Client: Which surface of the target does this nanobody cover? The target is a transglutaminase-like superfamily protein from Clostridia.

Target sequence: MSLGRYFYRYTYLGKQEIRLAVGENGDRAVVYVQCDDPHQAVIQHRQTEDRLYDIVAEGAYMSEREKALFFYEWVYSQVEYDTELKRKTVYEAVMEGRSVCWGHVSAYLMLCRMVGMDCEQVYGGGHAWNRVWIDGGWKHCDITWDKSTGLGRW

Starting nanobody: QVQLVESGGGLVQAGGSLRLSCAASGRTDDILRMGWFRQAPGKEREFVAAIRWFGGSTYYADSVKGRFTISRDNAKNTVYLQMNSLKPEDTAVYYCAARVLDITSSSITLKVYWGQGTQVTVSS

Backbone model:
């Protein structure tokens, strides 16, 4: 899997710094991503932000802990796993409702960061998930793994 | 750990009504949704209804829409299933389920907790 293909779909123009925590110990790498179609990327990113701001507004009075749970539930319930293994971007996750692990991880990340919560992408073993800082520590959460256990249909 | 206790099952004639209750206790702070499933003899457990904790949205299996209503009392950590216009095919053991995010020192993990079940029998 090429990290560059995933990250240029985050819709920032030109080269941009993307931080990754690698493995459970949190080793970090800096990856630069170049967009193939920067105009379309900006449009898609703005549409994604607009949609996610509605969700942030719905949770505006929730505590930080409640926001973490609310955003998890939103991504879990509103983004289907893409069994065709094609849809990888946060735009596809948020606006089209379907993605692989990267779109889920990116949607959760954006929601958390929009409210000032510390959240990161974590990558290992060909799989991506999140960690979020709550209750005085990093908590690993893996929405697509939790879906794979058969629990997400209800 | 979350414990779920169902009540309200019983024997009822077709066309009748029952109200099931499910009380959650233990670590209930992180419940995302609660719901009801049912299992008739020799069949797979099937979804009946659910209610989301945030926003209160409700969802129903097609076979019960218009007849069953799920509701909640957050102060008591309790959900209810009002079952009207009952049919013999509604006969089953009804299980309460809670979808919970367990937060530990290092992780947030999705878990589903189940009750012991309550028998509903609808006679013709």
């Amino acid at each position: 899997m090429s990290l560059g293909r995933y990250f240029y779909r985050y819709t920032y123009l030109g080269k941009q710094e993307i931080r990754l925590a690698v493995g459970e110990n949190g080793d970090r790498a800096v990856v630069y991503v170049q967009c193939d179609d920067p105009h379309q990327a900006v449009i898609q990113h703005r549409q994604t932000e607009d949609r996610l701001y509605d969700i942030v507004a719905e949770g505006a009075y929730m505590s930080e802990r409640e926001k973490a749970l609310f955003f998890y539930e939103w991504v879990y319930s509103q983004v289907e796993y893409d069994t065709e293994l094609k849809r990888k971007t946060v735009y596809e996750a948020v606006m089209e409702g379907r993605s692989v692990c990267w779109g889920h991880v990116s949607a959760y990340l954006m929601l958390c960061r929009m409210v000032g919560m510390d959240c990161e992408q974590v990558y290992g073993g060909g799989h991506a998930w999140n960690r979020v800082w709550i209750d005085g520590g990093w908590k690993h959460c893996d929405i697509t793994w939790d879906k794979s256990t058969g629990l997400g249909r209800w | 750990q979350v414990q779920l206790v169902e009540s309200g099952g019983g024997l009822v004639q077709a066309g009748g009504s029952l109200r099931l209750s499910c009380a959650a206790s233990g670590r209930t702070d992180d419940i995302l949704r609660m719901g009801w499933f049912r299992q008739a003899p020799g069949k797979e457990r099937e979804f009946v209804a659910a209610i989301r904790w945030f926003g209160g949205s409700t969802y129903y299996a097609d076979s019960v829409k218009g007849r069953f209503t799920i509701s909640r009392d957050n102060a008591k950590n309790t959900v209810y299933l009002q079952m009207n216009s009952l049919k013999p095919e509604d006969t089953a053991v009804y299980y309460c389920a809670a979808r919970v995010l367990d937060i530990t020192s290092s992780s947030i993990t999705l878990k589903v907790y189940w009750g012991q079940g309550t028998q509903v029998t609808v006679s013709s």

Consultant: It covers a helical face around target Leu69 and Glu73, a strand carrying Lys139 to Cys141, and the tail ending in Trp154. All structures and binding changes here come from computation, not measurement. Numbering runs sequentially along each chain, without an antibody scheme.

Client: The first trial is Phe54Ser + Ser107Ala. In CDR2, Phe54 rests on target Met62, Leu69 and Phe70, while Ser107 in CDR3 only grazes the strand. Does the variant gain or lose predicted affinity?

Consultant: It loses predicted affinity. Ser54 finds no steady partner, and binder Leu32 and Ile108 each give up some packing. Stripping the ring from a hydrophobic patch is the likely cause, though neither substitution is isolated.

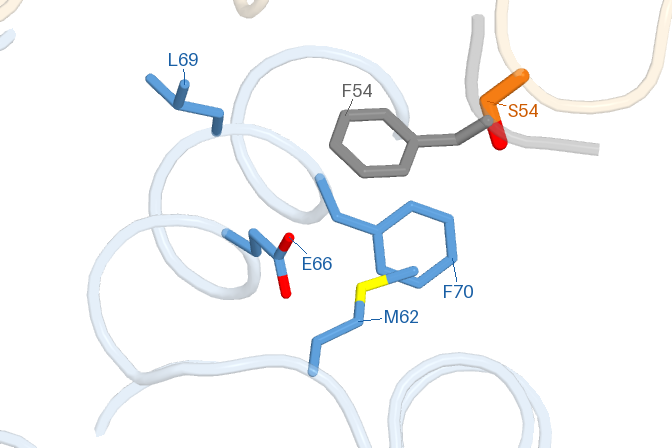
Phe54Ser beside target Met62, Leu69 and Phe70, with the old side chain gray, the new one orange and target residues blue. Dashes in these pictures mark polar contacts in a single prediction; the description keeps to bonds found in a majority of the models.

Client: Next is Ser105Arg + Ser107Asp + Ile108Val + Thr109Asp. Ser105 and Ile108 hydrogen-bond to the target strand through their backbones, Ile108 also lies against its Lys139 and Cys141, and the other two make glancing contact. I need something at least as good as the running best. Does this clear that bar?

Consultant: No, it is predicted to fall far short. No reliable binding arrangement emerges, so contacts cannot explain why. New charges and a smaller hydrophobic side chain may unsettle the pairing with the strand.

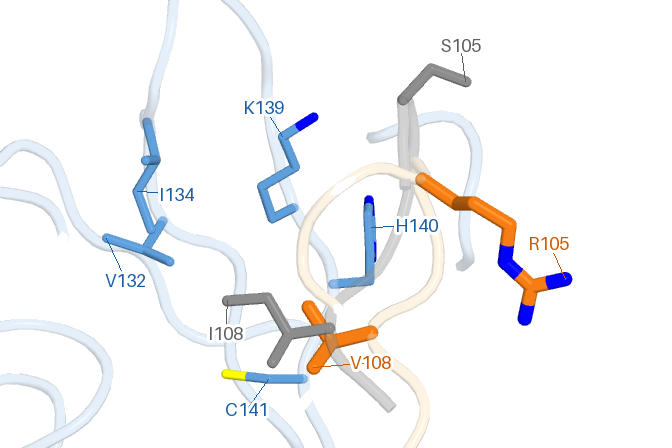
Ile108Val and Ser105Arg near target Ile134, Lys139, His140 and Cys141.

Client: Binder Arg52 hydrogen-bonds to target Ser77, and Ile103 nestles among target Arg65, Leu69, Ile134 and Lys139. Is my colleague right that Arg52Lys + Ile103Leu binds more poorly?

Consultant: Yes, the prediction agrees. Lys52 merely brushes target Glu73 and Ser77, and Leu103 keeps only Arg65 and Ile134. The lost hydrogen bond and the looser fit could both contribute.

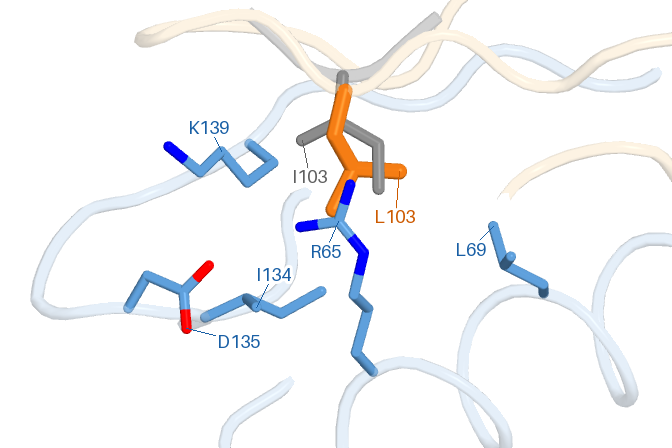
Ile103Leu among target Arg65, Leu69, Ile134 and Lys139.

Client: What is the effect of Ile103Leu alone, in that same niche?

Consultant: Negative, and strongly so in the prediction. The binder cannot be placed with confidence. Leucine matches isoleucine in size but branches farther from the backbone, so shape probably matters here. Why it fares less badly alongside Arg52Lys is unexplained.

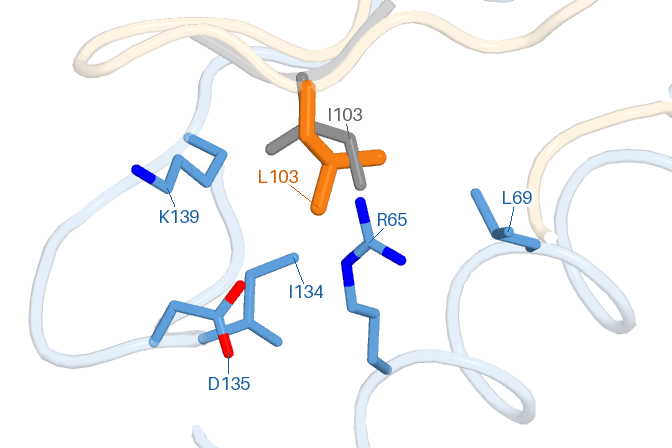
Ile103Leu with target Arg65, Leu69, Ile134, Asp135 and Lys139.

Client: Does Trp53Arg + Phe54Tyr + Thr109Val + Lys111Glu make a better binder? Phe54 covers its hydrophobic patch, Thr109 grazes target Asp146, and Trp53 and Lys111 have no steady partners.

Consultant: No, a worse one, as modelled. Arg53 forms a salt bridge with target Glu66, but Tyr54 loses target Leu69, and binder Asp30, Leu32 and Ile108 shed packing. Val109 and Glu111 hold nothing. The added hydroxyl may suit the patch poorly, but the blame cannot be assigned.

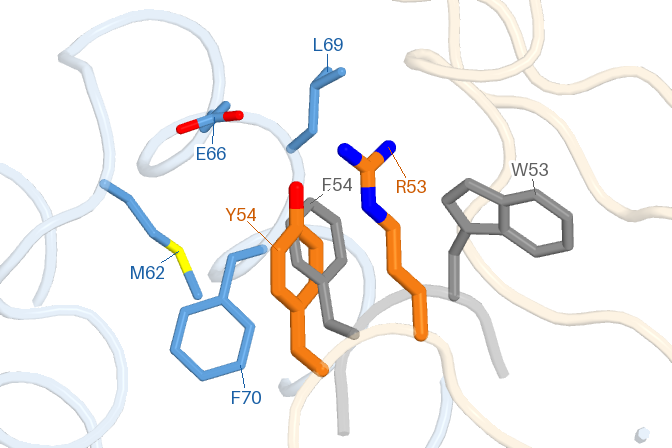
Phe54Tyr and Trp53Arg near target Met62, Glu66, Leu69 and Phe70.

Client: Arg52Ile + Ile108Leu replaces the hydrogen bond donor to target Ser77 and the side chain against target Lys139 and Cys141. If built, would it beat the running best?

Consultant: Most likely, yes. It is predicted to bind better, and both substitutions are carried forward. Ile52 leans on target Glu73, while Leu108 keeps the old packing and the backbone bond to target His140. Nearby, binder Ile103 loses target Ile134 and takes over Thr104's bond to Lys139. Either new side chain might fit more comfortably, but the contacts do not say which.

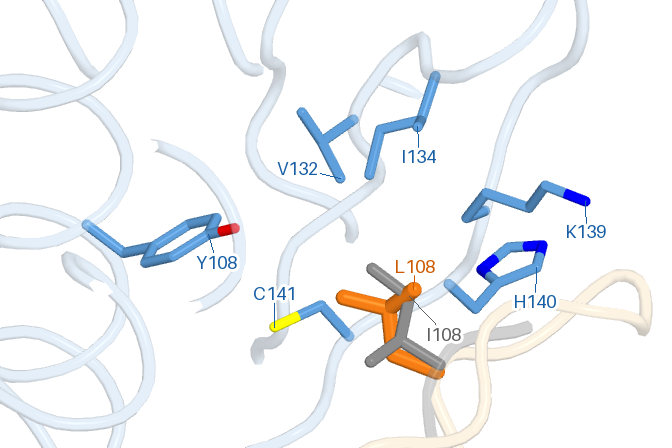
Ile108Leu beside target Val132, Lys139, His140 and Cys141.

Client: Binder Ser106 pairs backbone to backbone with target His140. Tell me whether Ser106Thr gains or loses affinity.

Consultant: It gains predicted affinity and joins the running best. The pairing persists, binder Ile103 gains packing against target Leu69 and Lys139, and the backbone bond to Lys139 returns to Thr104. Threonine favors an extended backbone, which plausibly steadies this stretch along the target strand.

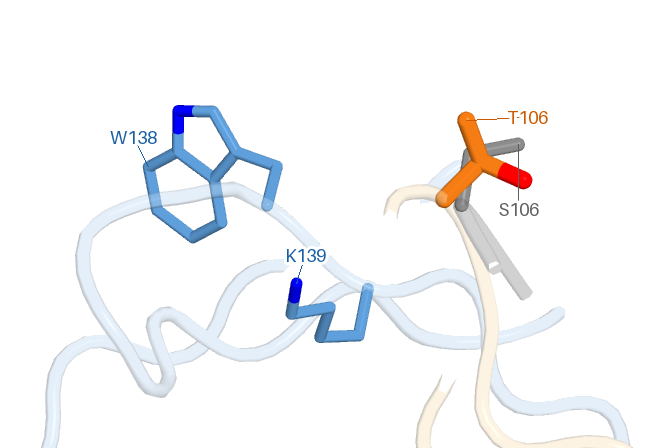
Ser106Thr next to target Trp138 and Lys139.

Client: In CDR1, Arg33 forms a salt bridge with target Glu73 and holds Trp154 by packing and a hydrogen bond. Binder Leu108 sits on the strand. Does Arg33Pro + Leu108Arg at least match the running best?

Consultant: No, its computed binding falls far short, and the nanobody docks differently. Pro33 meets target Thr149 and Trp154, while Arg108 moves to target Gly124, Trp129 and Trp145 and pairs with Asp142. Two anchors are probably disrupted at once, and the new salt bridge does not compensate.

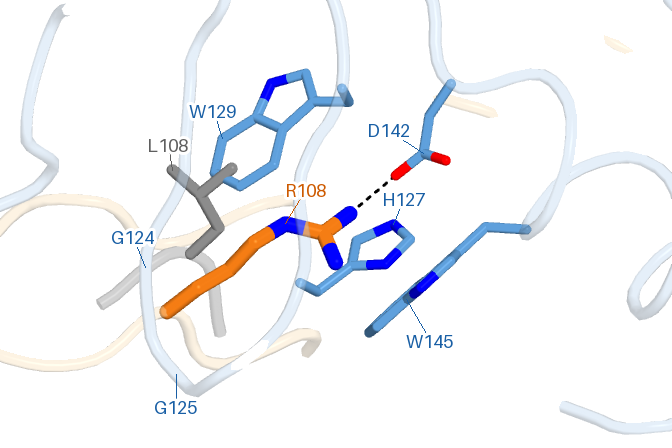
Leu108Arg near target Gly124, Trp129, Asp142 and Trp145, with the old binder laid onto the new pose.

Client: Consider Leu32Asn + Arg33Lys + Phe54Met + Leu101Tyr. Both leucines touch target Leu69 and Tyr72, Arg33 holds Glu73 and Trp154, and Phe54 covers its patch. My colleague expects weaker binding. What is your opinion?

Consultant: Your colleague is right, by a wide predicted margin. Asn32 hydrogen-bonds to target Glu73, whose salt bridge passes to binder Arg99, while Lys33 keeps only Trp154. Met54 has no steady contact, and Tyr101 loses Tyr72. Thinner hydrophobic cover on the helix is a reasonable explanation.

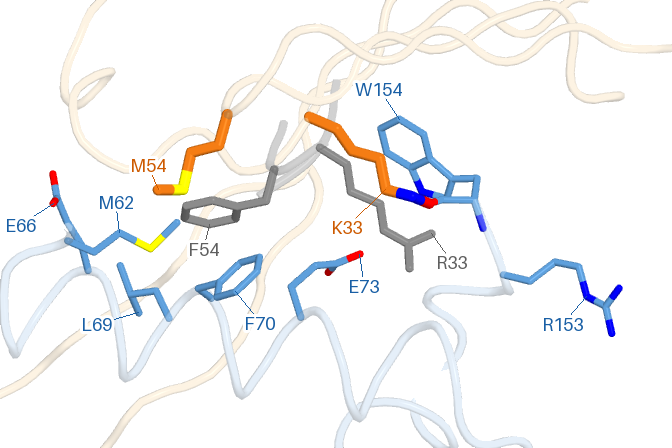
Arg33Lys and Phe54Met with target Met62, Phe70, Glu73 and Trp154.

Client: What is the effect, of Arg33Met + Tyr59Ala + Leu101Asp + Ser107Ala? Arg33 and Leu101 have those same partners, Ser107 now touches target His140, and Tyr59 has no steady contact.

Consultant: Negative, with a large predicted loss and no trustworthy pose to inspect. Methionine cannot replace the salt bridge, and aspartate would put a charge against a hydrophobic surface, so either may be responsible.

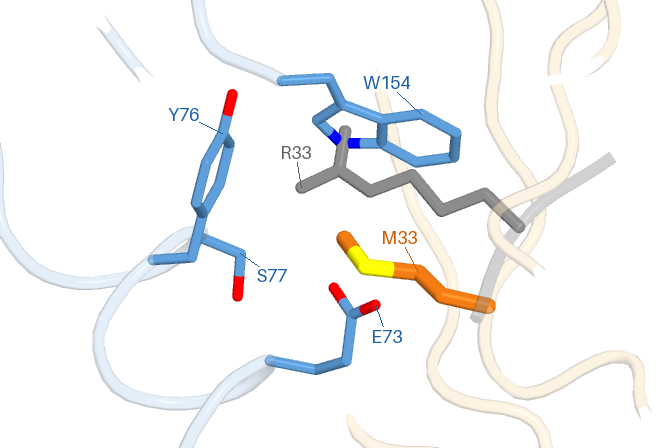
Arg33Met near target Glu73, Tyr76, Ser77 and Trp154.

Client: Does Tyr59Thr + Leu101Phe improve the binder? Of the old residues, only Leu101 engages the target, at Leu69 and Tyr72.

Consultant: No, it is predicted to be far worse, and its placement is uncertain. A ring may be too bulky here, as with Tyr101 earlier. Still, both variants that change binder Tyr59 fare badly, so that position cannot be excluded.

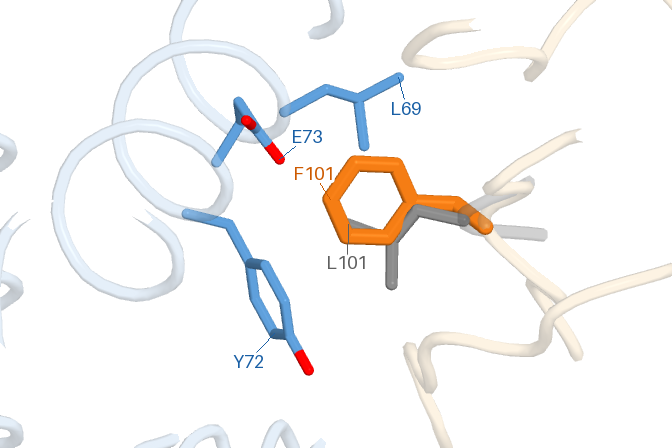
Leu101Phe beside target Leu69, Tyr72 and Glu73.

Client: Now Asp30Ala + Trp53Arg + Thr104Ser + Thr109Val. Asp30 has a salt bridge to target Arg65 and touches Leu69, Thr104's backbone bonds to target Lys139, and the others lack steady partners. Would this beat the running best if built?

Consultant: Most likely, according to the prediction, and all four are carried forward. Ala30 only skims Leu69, Ser104 keeps the backbone bond, Val109 stays free, and Arg53 forms a salt bridge with target Glu66. That bridge may outweigh the lost one. However, Trp53Arg and Thr109Val also appear in the losing Phe54Tyr variant, so their company seems to matter.

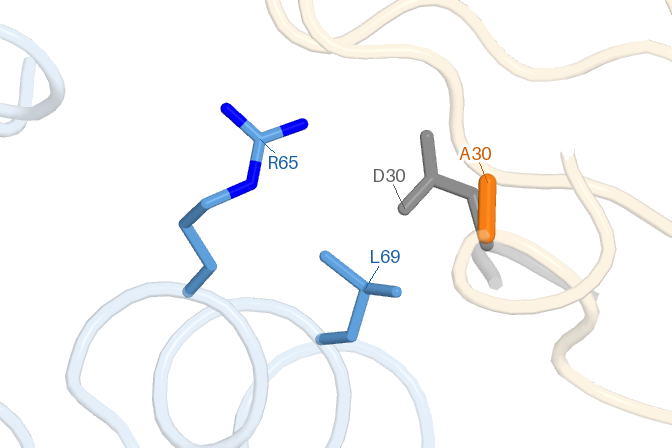
Asp30Ala next to target Arg65 and Leu69.

Client: Does Arg53Lys + Leu101Met + Ile103Leu + Thr106Glu gain or lose affinity? On the target, Arg53 holds Glu66, Leu101 touches Leu69 and Tyr72, Ile103 meets Arg65, Leu69 and Lys139, and Thr106 pairs with His140.

Consultant: It loses modelled affinity. Met101 and Glu106 preserve their contacts, but Lys53 drops the salt bridge and Leu103 shifts its packing to target Arg65 and Ile134. Those two changes are the likelier culprits, and a new bridge from binder Asp29 to Arg65 does not rescue the variant.

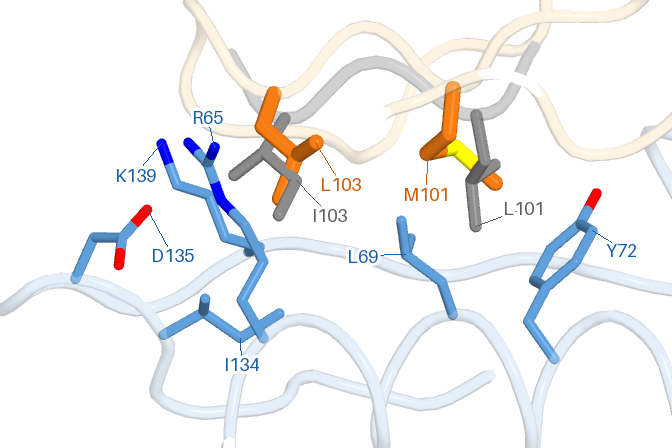
Ile103Leu and Leu101Met among target Arg65, Leu69, Tyr72 and Ile134.

Client: Binder Ala98 grazes target Trp154, and Leu110 lies against target Tyr72, Asp146 and Leu151. Is Ala98Met + Leu110Tyr at least as good as the running best?

Consultant: No, it is expected to fall short. Met98 still hardly reaches Trp154, while Tyr110 keeps Asp146 but trades its other partners for target Tyr76 and Gly150. The larger, more polar ring may fit less snugly than leucine.

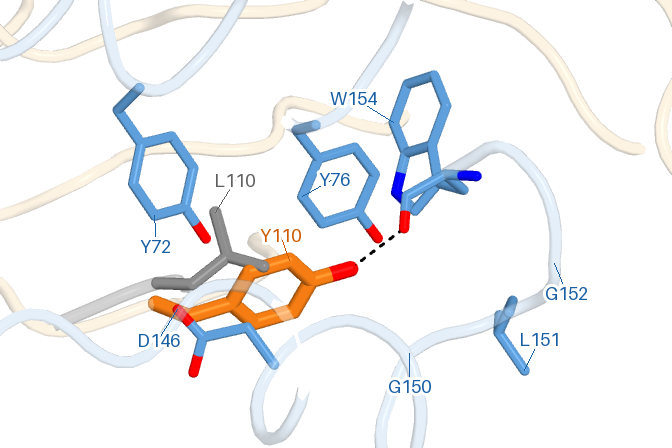
Leu110Tyr with target Tyr72, Tyr76, Asp146, Gly150 and Leu151.

Client: Ile52 leans on target Glu73, and Phe54 on target Met62, Leu69 and Phe70. My colleague thinks Ile52Tyr + Phe54Arg binds more poorly. Is that true?

Consultant: Yes, far more poorly in the prediction. Tyr52 reaches target Ser77 and the backbone of Arg153. Arg54 pairs with target Glu58 and touches Phe70 and Glu73, but leaves Met62 and Leu69, and binder Arg53 loses its bridge. The new polar contacts apparently cannot repay those losses.

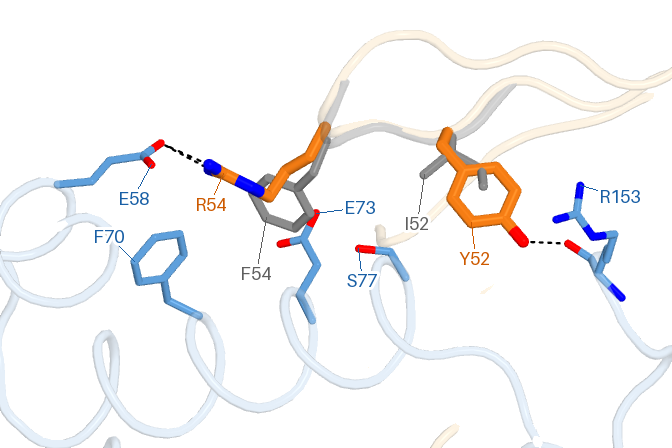
Phe54Arg and Ile52Tyr near target Glu58, Phe70, Ser77 and Arg153, with the old binder laid onto the new pose.

Client: Binder Leu108 rests against target Lys139 and Cys141. What does Leu108Met do to binding?

Consultant: Neutral, as computed, so leucine stays. Met108 keeps Cys141 and the backbone bond to target His140, exchanging Lys139 for target Ala68. This site seems to accept several hydrophobic side chains of similar size.

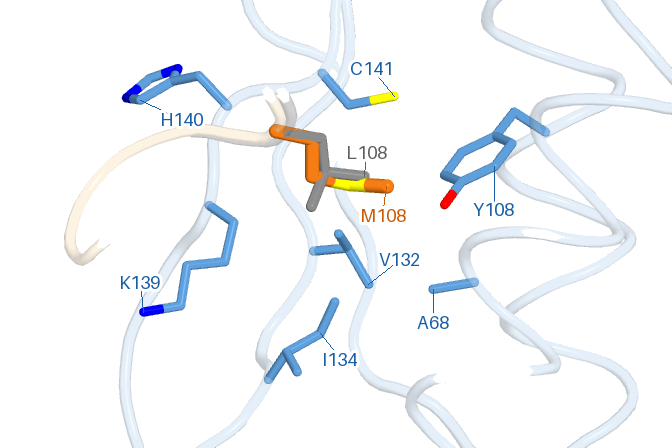
Leu108Met beside target Ala68, Lys139, His140 and Cys141.

Client: Which design is best overall?

Consultant: The one with Asp30Ala + Arg52Ile + Trp53Arg + Thr104Ser + Ser106Thr + Ile108Leu + Thr109Val. It is predicted to bind far better than the start, with a confidently modelled interface.

Final sequence: QVQLVESGGGLVQAGGSLRLSCAASGRTDAILRMGWFRQAPGKEREFVAAIIRFGGSTYYADSVKGRFTISRDNAKNTVYLQMNSLKPEDTAVYYCAARVLDISSTSLVLKVYWGQGTQVTVSS

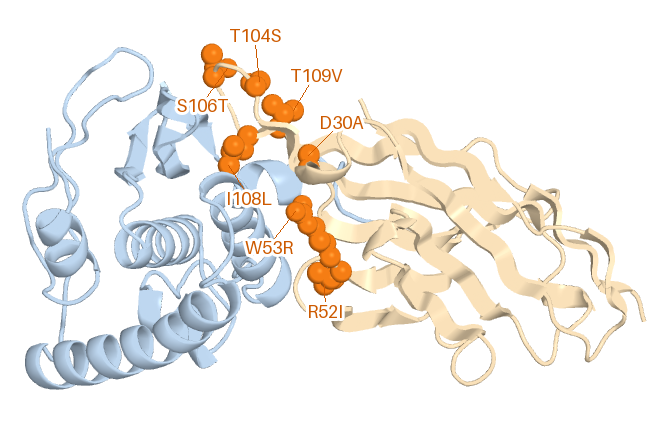
The whole final complex, with the target pale blue, the binder pale orange and side chains that differ from the start as orange spheres.

Client: What does this target want from a binder?

Consultant: The predictions favor hydrophobic cover around target Leu69, supplied by binder Leu32, Phe54, Leu101 and Ile103. Beside it, arginines at binder positions 33 and 53 pair with target Glu73 and Glu66. Along the target strand, they favor backbone hydrogen bonds from CDR3, with leucine or methionine at 108 and threonine at 106, the only gain traced to a single substitution. Binder Leu110 and Val112 cover target Leu151, while binder Arg33, Phe37, Phe47 and Arg99 surround target Trp154.

The predictions argue most directly against leucine at binder position 103. On the weaker evidence of combined substitutions, they also disfavor replacing Phe54 or Arg33, putting rings at 101 or 110, and placing a charge at 101 or 108.